The target was a bacterial RNA polymerase sigma factor, or possibly one domain of it, with the sequence: DDLTLQEALNGFLGMLGEEKRNIFLRRYWYLDSVAEIAKRFGVSQSKVKTTLFRIRKQLREYLRKEGYTV

The starting binder was a nanobody (VHH) of 126 residues: EVQLVESGGGLVQAGDSLRLSCTASGRTYGILSMAWFRQAPGKEREFVSVISLLSGKTDYADSVRGRFSISADSAKNTVYLQMNSLKPEDTAVYYCAVEPRPSFGNVRSPEGYAHWGQGTQVTVSS

The site considered here was largely helical. It included the target's stretch from F24 to A35, a helix carrying K49, F53 and R56, and residues near both ends of the chain. Residues are numbered sequentially along each chain, not by an antibody scheme. All structures and outcomes below came from computational prediction, and real binding may differ.

## Trial 1: positions 50 and 55

Two CDR2 mutations were made together, V to G at position 50 and S to T at position 55. The starting design, which served as the first lead, had no reliable pose from which to read contacts. The pair scored below it. The variant also lacked a dependable pose, so no structural cause could be assigned, and both mutations were dropped.

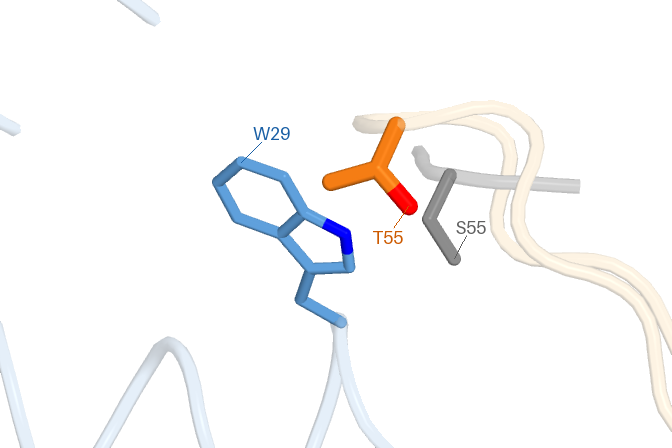
S to T at position 55 is shown near target W29, with the old side chain gray, the new one orange and target residues blue. In every panel, a dashed line is a polar contact in that particular model; the text goes by what most predictions agree on, which may be fewer bonds.

## Trial 2: position 105

In CDR3, G was changed to D at position 105, again with no trustworthy contacts beforehand. The result was a large predicted gain, and this design became the current lead. A defined pose emerged, with D105 resting against target V34 and sharing a backbone-to-backbone hydrogen bond with it. Glycine can form that bond too, so aspartate may have helped by restraining the loop or by placing a negative charge at the start of a target helix.

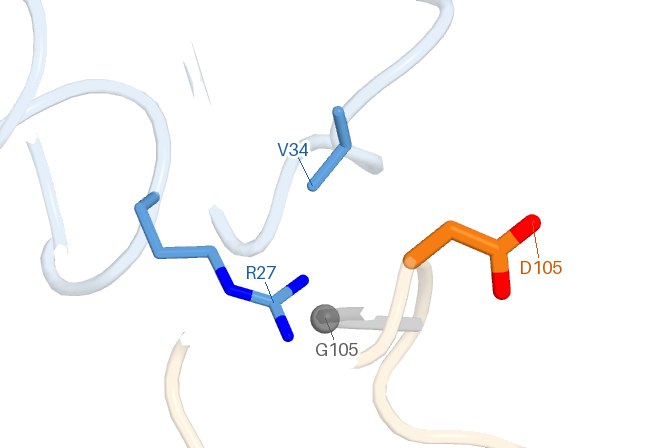
G to D at position 105 is shown with target R27 and V34.

## Trial 3: position 32

CDR1 was mutated from L to M at position 32, where leucine had lain against target L9, F24, Y28 and R56. The variant was predicted to bind worse and was discarded. Methionine kept most of these neighbours, exchanging L9 for L59. Its flexible, unbranched chain perhaps fitted this mostly hydrophobic patch less snugly.

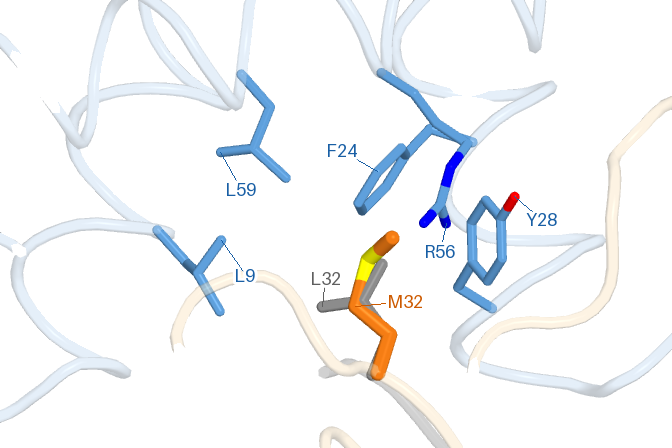
L to M at position 32 is shown among target L9, F24, Y28, R56 and L59.

## Trial 4: position 52

The mutation was S to Y at position 52 in CDR2. The serine had hydrogen-bonded to the backbone of target Y28 and touched L31. A large predicted loss followed, and serine stayed. The complex could no longer be placed with confidence, probably because a bulky ring could not fit where a small hydroxyl had approached the target's main chain.

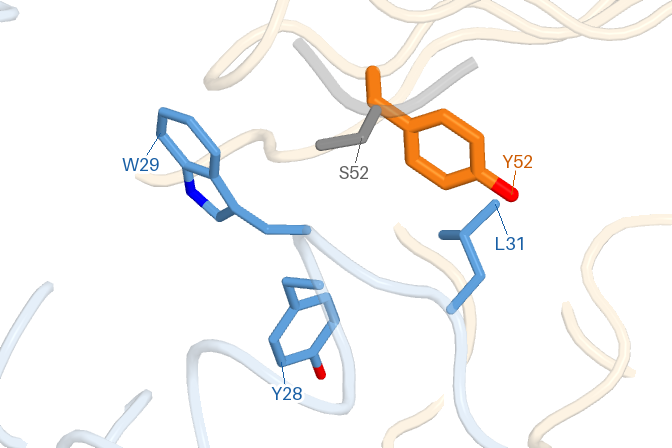
S to Y at position 52 is shown beside target Y28, W29 and L31.

## Trial 5: position 102

P was replaced by N at position 102, a CDR3 proline that had nestled against target L52, F53 and R56. This design scored below the current lead and was not kept. Asparagine reached only F53. Binder G30 and L32 also lost their contacts with target R56, while binder R27 came near the similarly charged target R60. Proline likely supplied both a nonpolar surface and a loop shape that helped seat the binder.

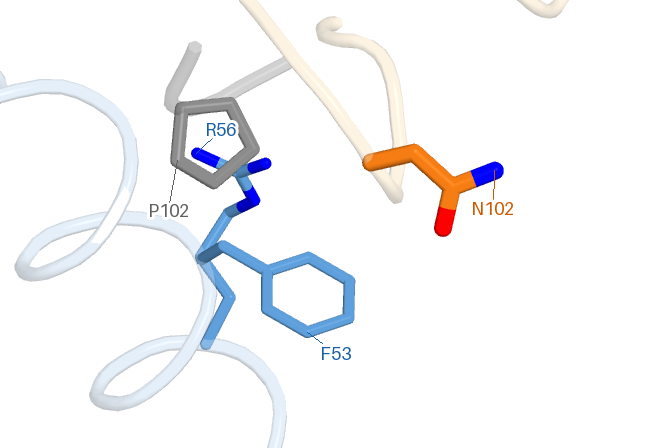
P to N at position 102 is shown with target F53 and R56, with the old binder laid onto the new pose.

## Trial 6: positions 105 and 107

This trial combined D to E at position 105 with V to R at position 107. The aspartate had been bonded to target V34, whereas the valine only grazed target R27 and L31. Together they gave a predicted loss, leaving the lead unchanged. E105 gave up V34 and made a backbone hydrogen bond to target R27. R107 touched L31 and bonded to the backbone of target R27, but brought two positive charges together. Either the lost V34 contact or the repulsion could have been responsible.

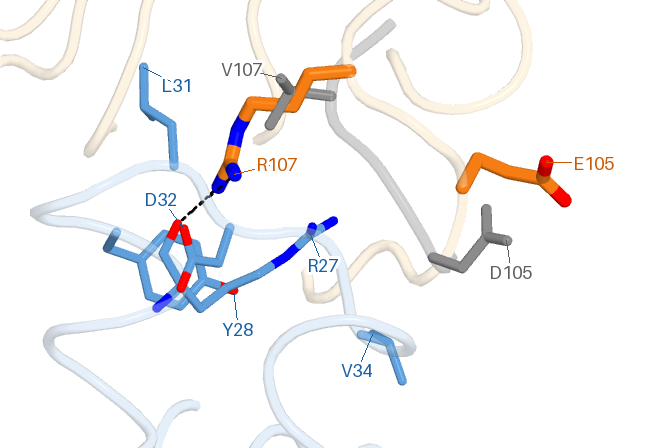
D to E at position 105 and V to R at position 107 are shown with target R27, Y28, L31, D32 and V34.

## Trial 7: position 33

The CDR1 mutation S to I at position 33 replaced a residue with no consistent target contact. The design was predicted to bind far better and took over as the current lead. Isoleucine settled against target Y28 and L31, presumably covering nonpolar surface that the short, polar serine had left unused.

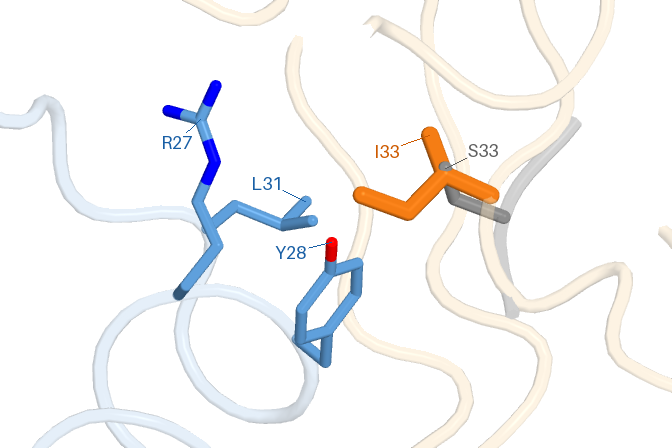
S to I at position 33 is shown with target R27, Y28 and L31.

## Trial 8: position 54

In CDR2, L was changed to K at position 54. The leucine had sat against three aromatic target residues, F24, Y28 and W29. The variant scored far below the current lead and was rejected. Lysine retained only W29, and binder L32 lost touch with target R56. The aromatic cluster appeared to need a hydrophobic partner, and a charged amine would be costly to bury there.

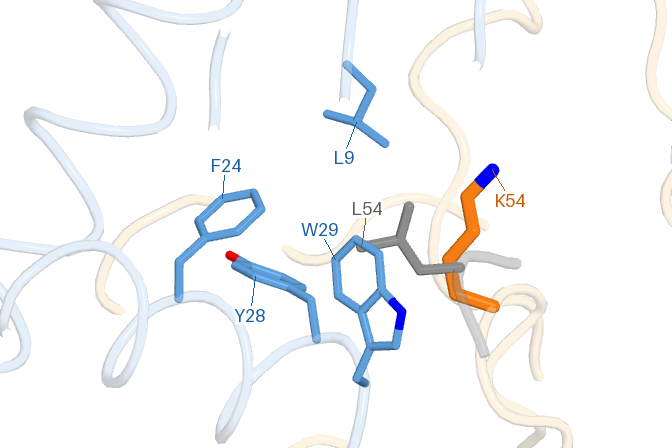
L to K at position 54 is shown with target L9, F24, Y28 and W29.

## Trial 9: positions 57 and 105

Two tyrosines were introduced, K to Y at position 57 and D to Y at position 105. The lysine had touched target Y30. In the current lead, D105 made backbone-mediated hydrogen bonds with target R27 and V34, and its side chain bonded to the backbone of V34 and A35.

The combination produced a large predicted loss and was set aside. Y57 touched target Y30 and L31, and binder V50 also met L31. Y105 kept the main-chain bond with V34 and lay against V34 and K49, but the other hydrogen bonds disappeared. The added packing may have been a poor exchange for those bonds, although the two mutations could not be separated.

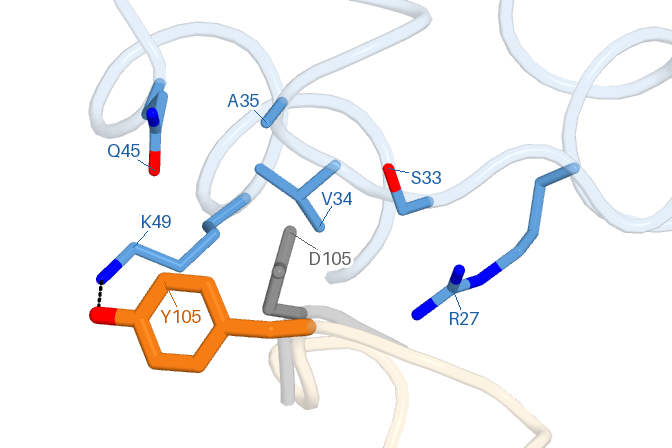
D to Y at position 105 is shown with target R27, S33, V34, A35, Q45 and K49.

## Trial 10: position 105

Here D to K at position 105 was tested alone, replacing the aspartate bonded to target R27, V34 and A35. Binding was predicted to be far worse, so aspartate remained. No credible pose survived the charge reversal. V34 and A35 begin a helix, where exposed backbone NH groups favor a short, negatively charged acceptor. Such helix capping would also fit the earlier results with glycine, glutamate and tyrosine.

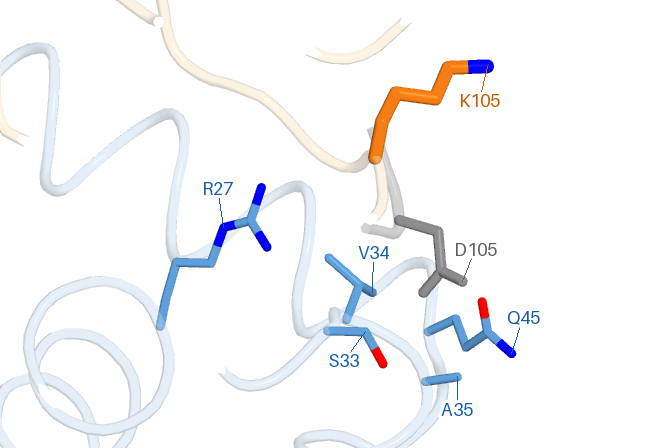
D to K at position 105 is shown with target R27, S33, V34, A35 and Q45.

## Trial 11: position 32

The mutation L to I at position 32 altered a leucine then in contact with target F24, Y28 and R56. It scored about level with the current lead, which was retained. Isoleucine touched only Y28, and binder L54 lost target F24. The thinner contacts did not explain the unchanged outcome, though a compact, branched hydrophobic residue may have been sufficient here.

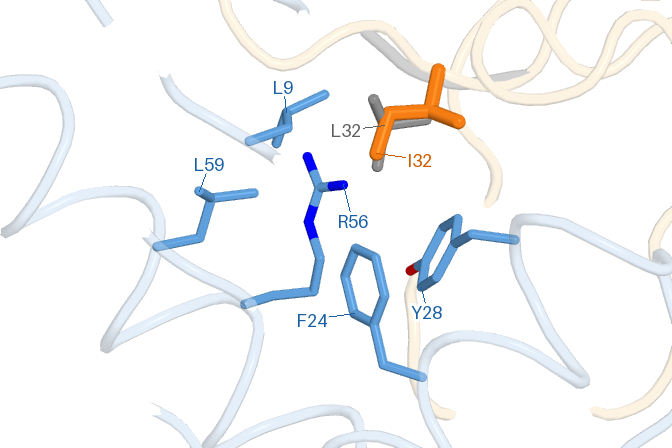
L to I at position 32 is shown among target L9, F24, Y28, R56 and L59.

## Trial 12: position 106

N was changed to G at position 106, where the CDR3 asparagine had only brushed target R27 and S33. There was no appreciable predicted change, and the mutation was not adopted. Glycine remained just as marginal to the interface, suggesting that the side chain had contributed little.

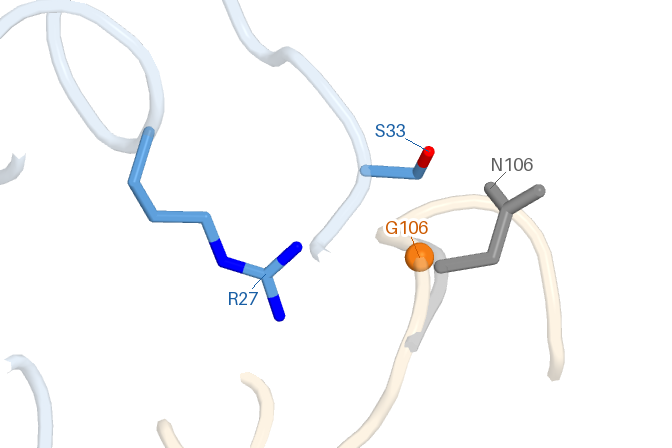
N to G at position 106 is shown near target R27 and S33.

## Trial 13: position 55

This trial made S to N at position 55. The serine had leaned on target W29 and hydrogen-bonded to its backbone. The variant was predicted to bind worse, and serine was kept. Asparagine preserved both interactions, so the contacts offered no explanation.

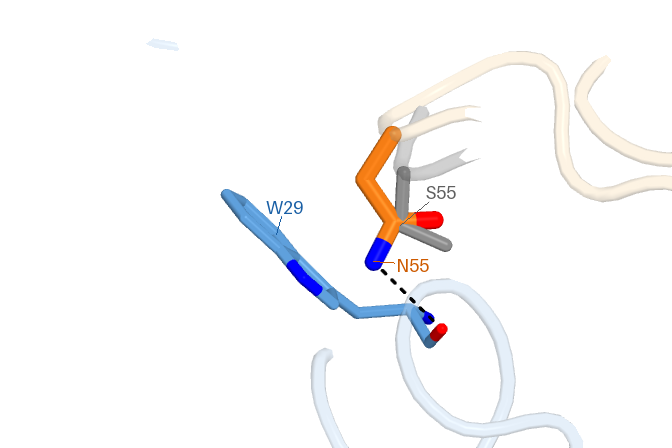
S to N at position 55 is shown beside target W29.

## Trial 14: positions 29 and 50

Y to A at position 29 in CDR1 was paired with V to I at position 50 in CDR2. The tyrosine had contacted target L5, Y68 and T69, while the valine scarcely reached target L31. The pair brought a predicted gain, and both mutations entered the current lead.

A29 touched only Y68, and I50 now packed against L31. Elsewhere, binder E99 gained contact with target R56 as L32 lost it, P102 formed a backbone hydrogen bond to target R27, and D105 packed against V34. The larger residue at 50 may have filled a gap, or the smaller one at 29 may have let the binder reseat. Neither was tested alone.

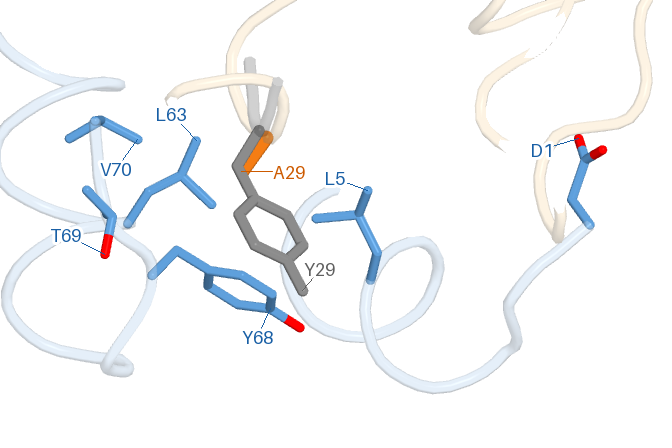
Y to A at position 29 is shown with target D1, L5, L63, Y68, T69 and V70.

## Trial 15: position 102

P was mutated to K at position 102. The proline had lain against target L52, F53 and R56, with a backbone hydrogen bond to target R27. The design fell far below the current lead and was dropped. Lysine touched only F53, and binder R108 lost its bond to the backbone of target L31. As with asparagine, proline's shape and packing were lost, and a positive charge near R56 probably added to the cost.

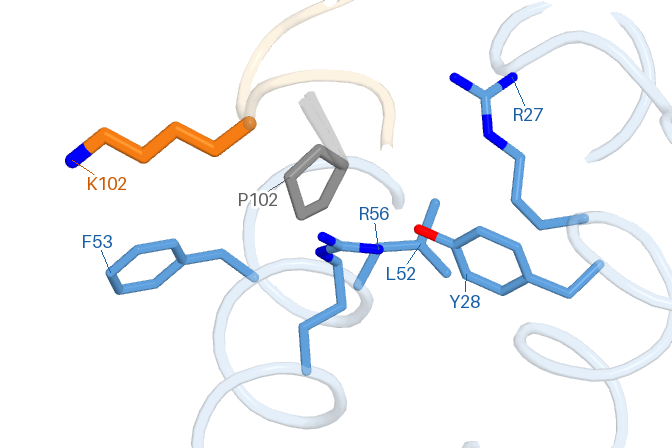
P to K at position 102 is shown with target R27, Y28, L52, F53 and R56.

## Trial 16: position 32

The mutation was L to E at position 32, whose leucine now rested on target F24 and Y28. The predicted loss was large, and leucine stayed. The variant had no well-defined pose. Despite the nearby target R56, a carboxylate seemed unsuited to a patch that had accepted leucine and isoleucine.

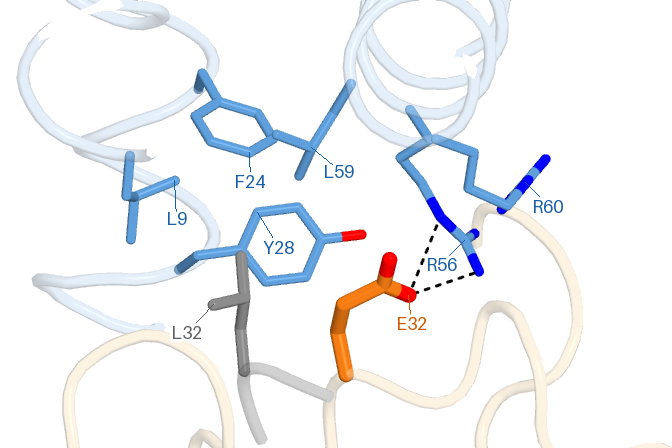
L to E at position 32 is shown among target L9, F24, Y28, R56, L59 and R60.

## The best design and the target's preferences

The best design came from trial 14 and carried four mutations: Y to A at position 29, S to I at position 33, V to I at position 50 and G to D at position 105. It had a confidently modelled interface and was predicted to bind far better than the start. Its sequence was: EVQLVESGGGLVQAGDSLRLSCTASGRTAGILIMAWFRQAPGKEREFVSIISLLSGKTDYADSVRGRFSISADSAKNTVYLQMNSLKPEDTAVYYCAVEPRPSFDNVRSPEGYAHWGQGTQVTVSS

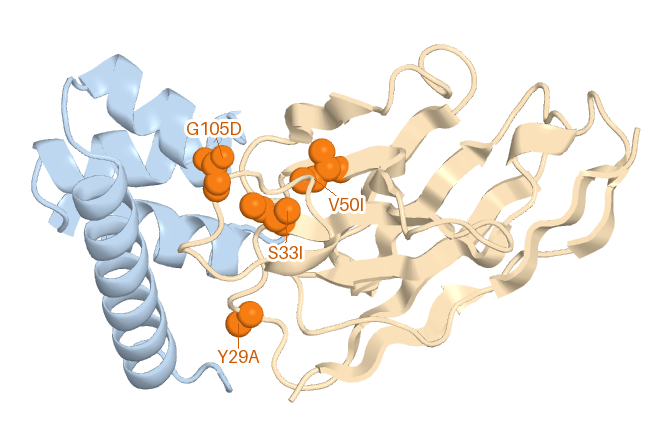
The whole final complex is shown with the target pale blue, the binder pale orange and the side chains that differ from the start as orange spheres.

The predictions favored branched hydrophobic residues against the target's surface from F24 to L31: leucine or isoleucine at binder position 32, isoleucine at 33 and leucine at 54. I50 also packed there, although its benefit was seen only together with A29. Around this core, they favored small serines at 52 and 55, bonded to the backbone of target Y28 and W29. In CDR3, they favored proline at 102 against target L52, F53 and R56, and aspartate at 105 at the start of the V34 helix. Binder E99 formed a modelled salt bridge with target R56 but was never varied, while the side chain at 106 appeared dispensable.

The clearest changes to avoid, according to the predictions, were glutamate at 32, lysine at 54, 102 or 105, and a bulky ring at 52. Methionine at 32 and asparagine at 55 or 102 carried smaller predicted losses.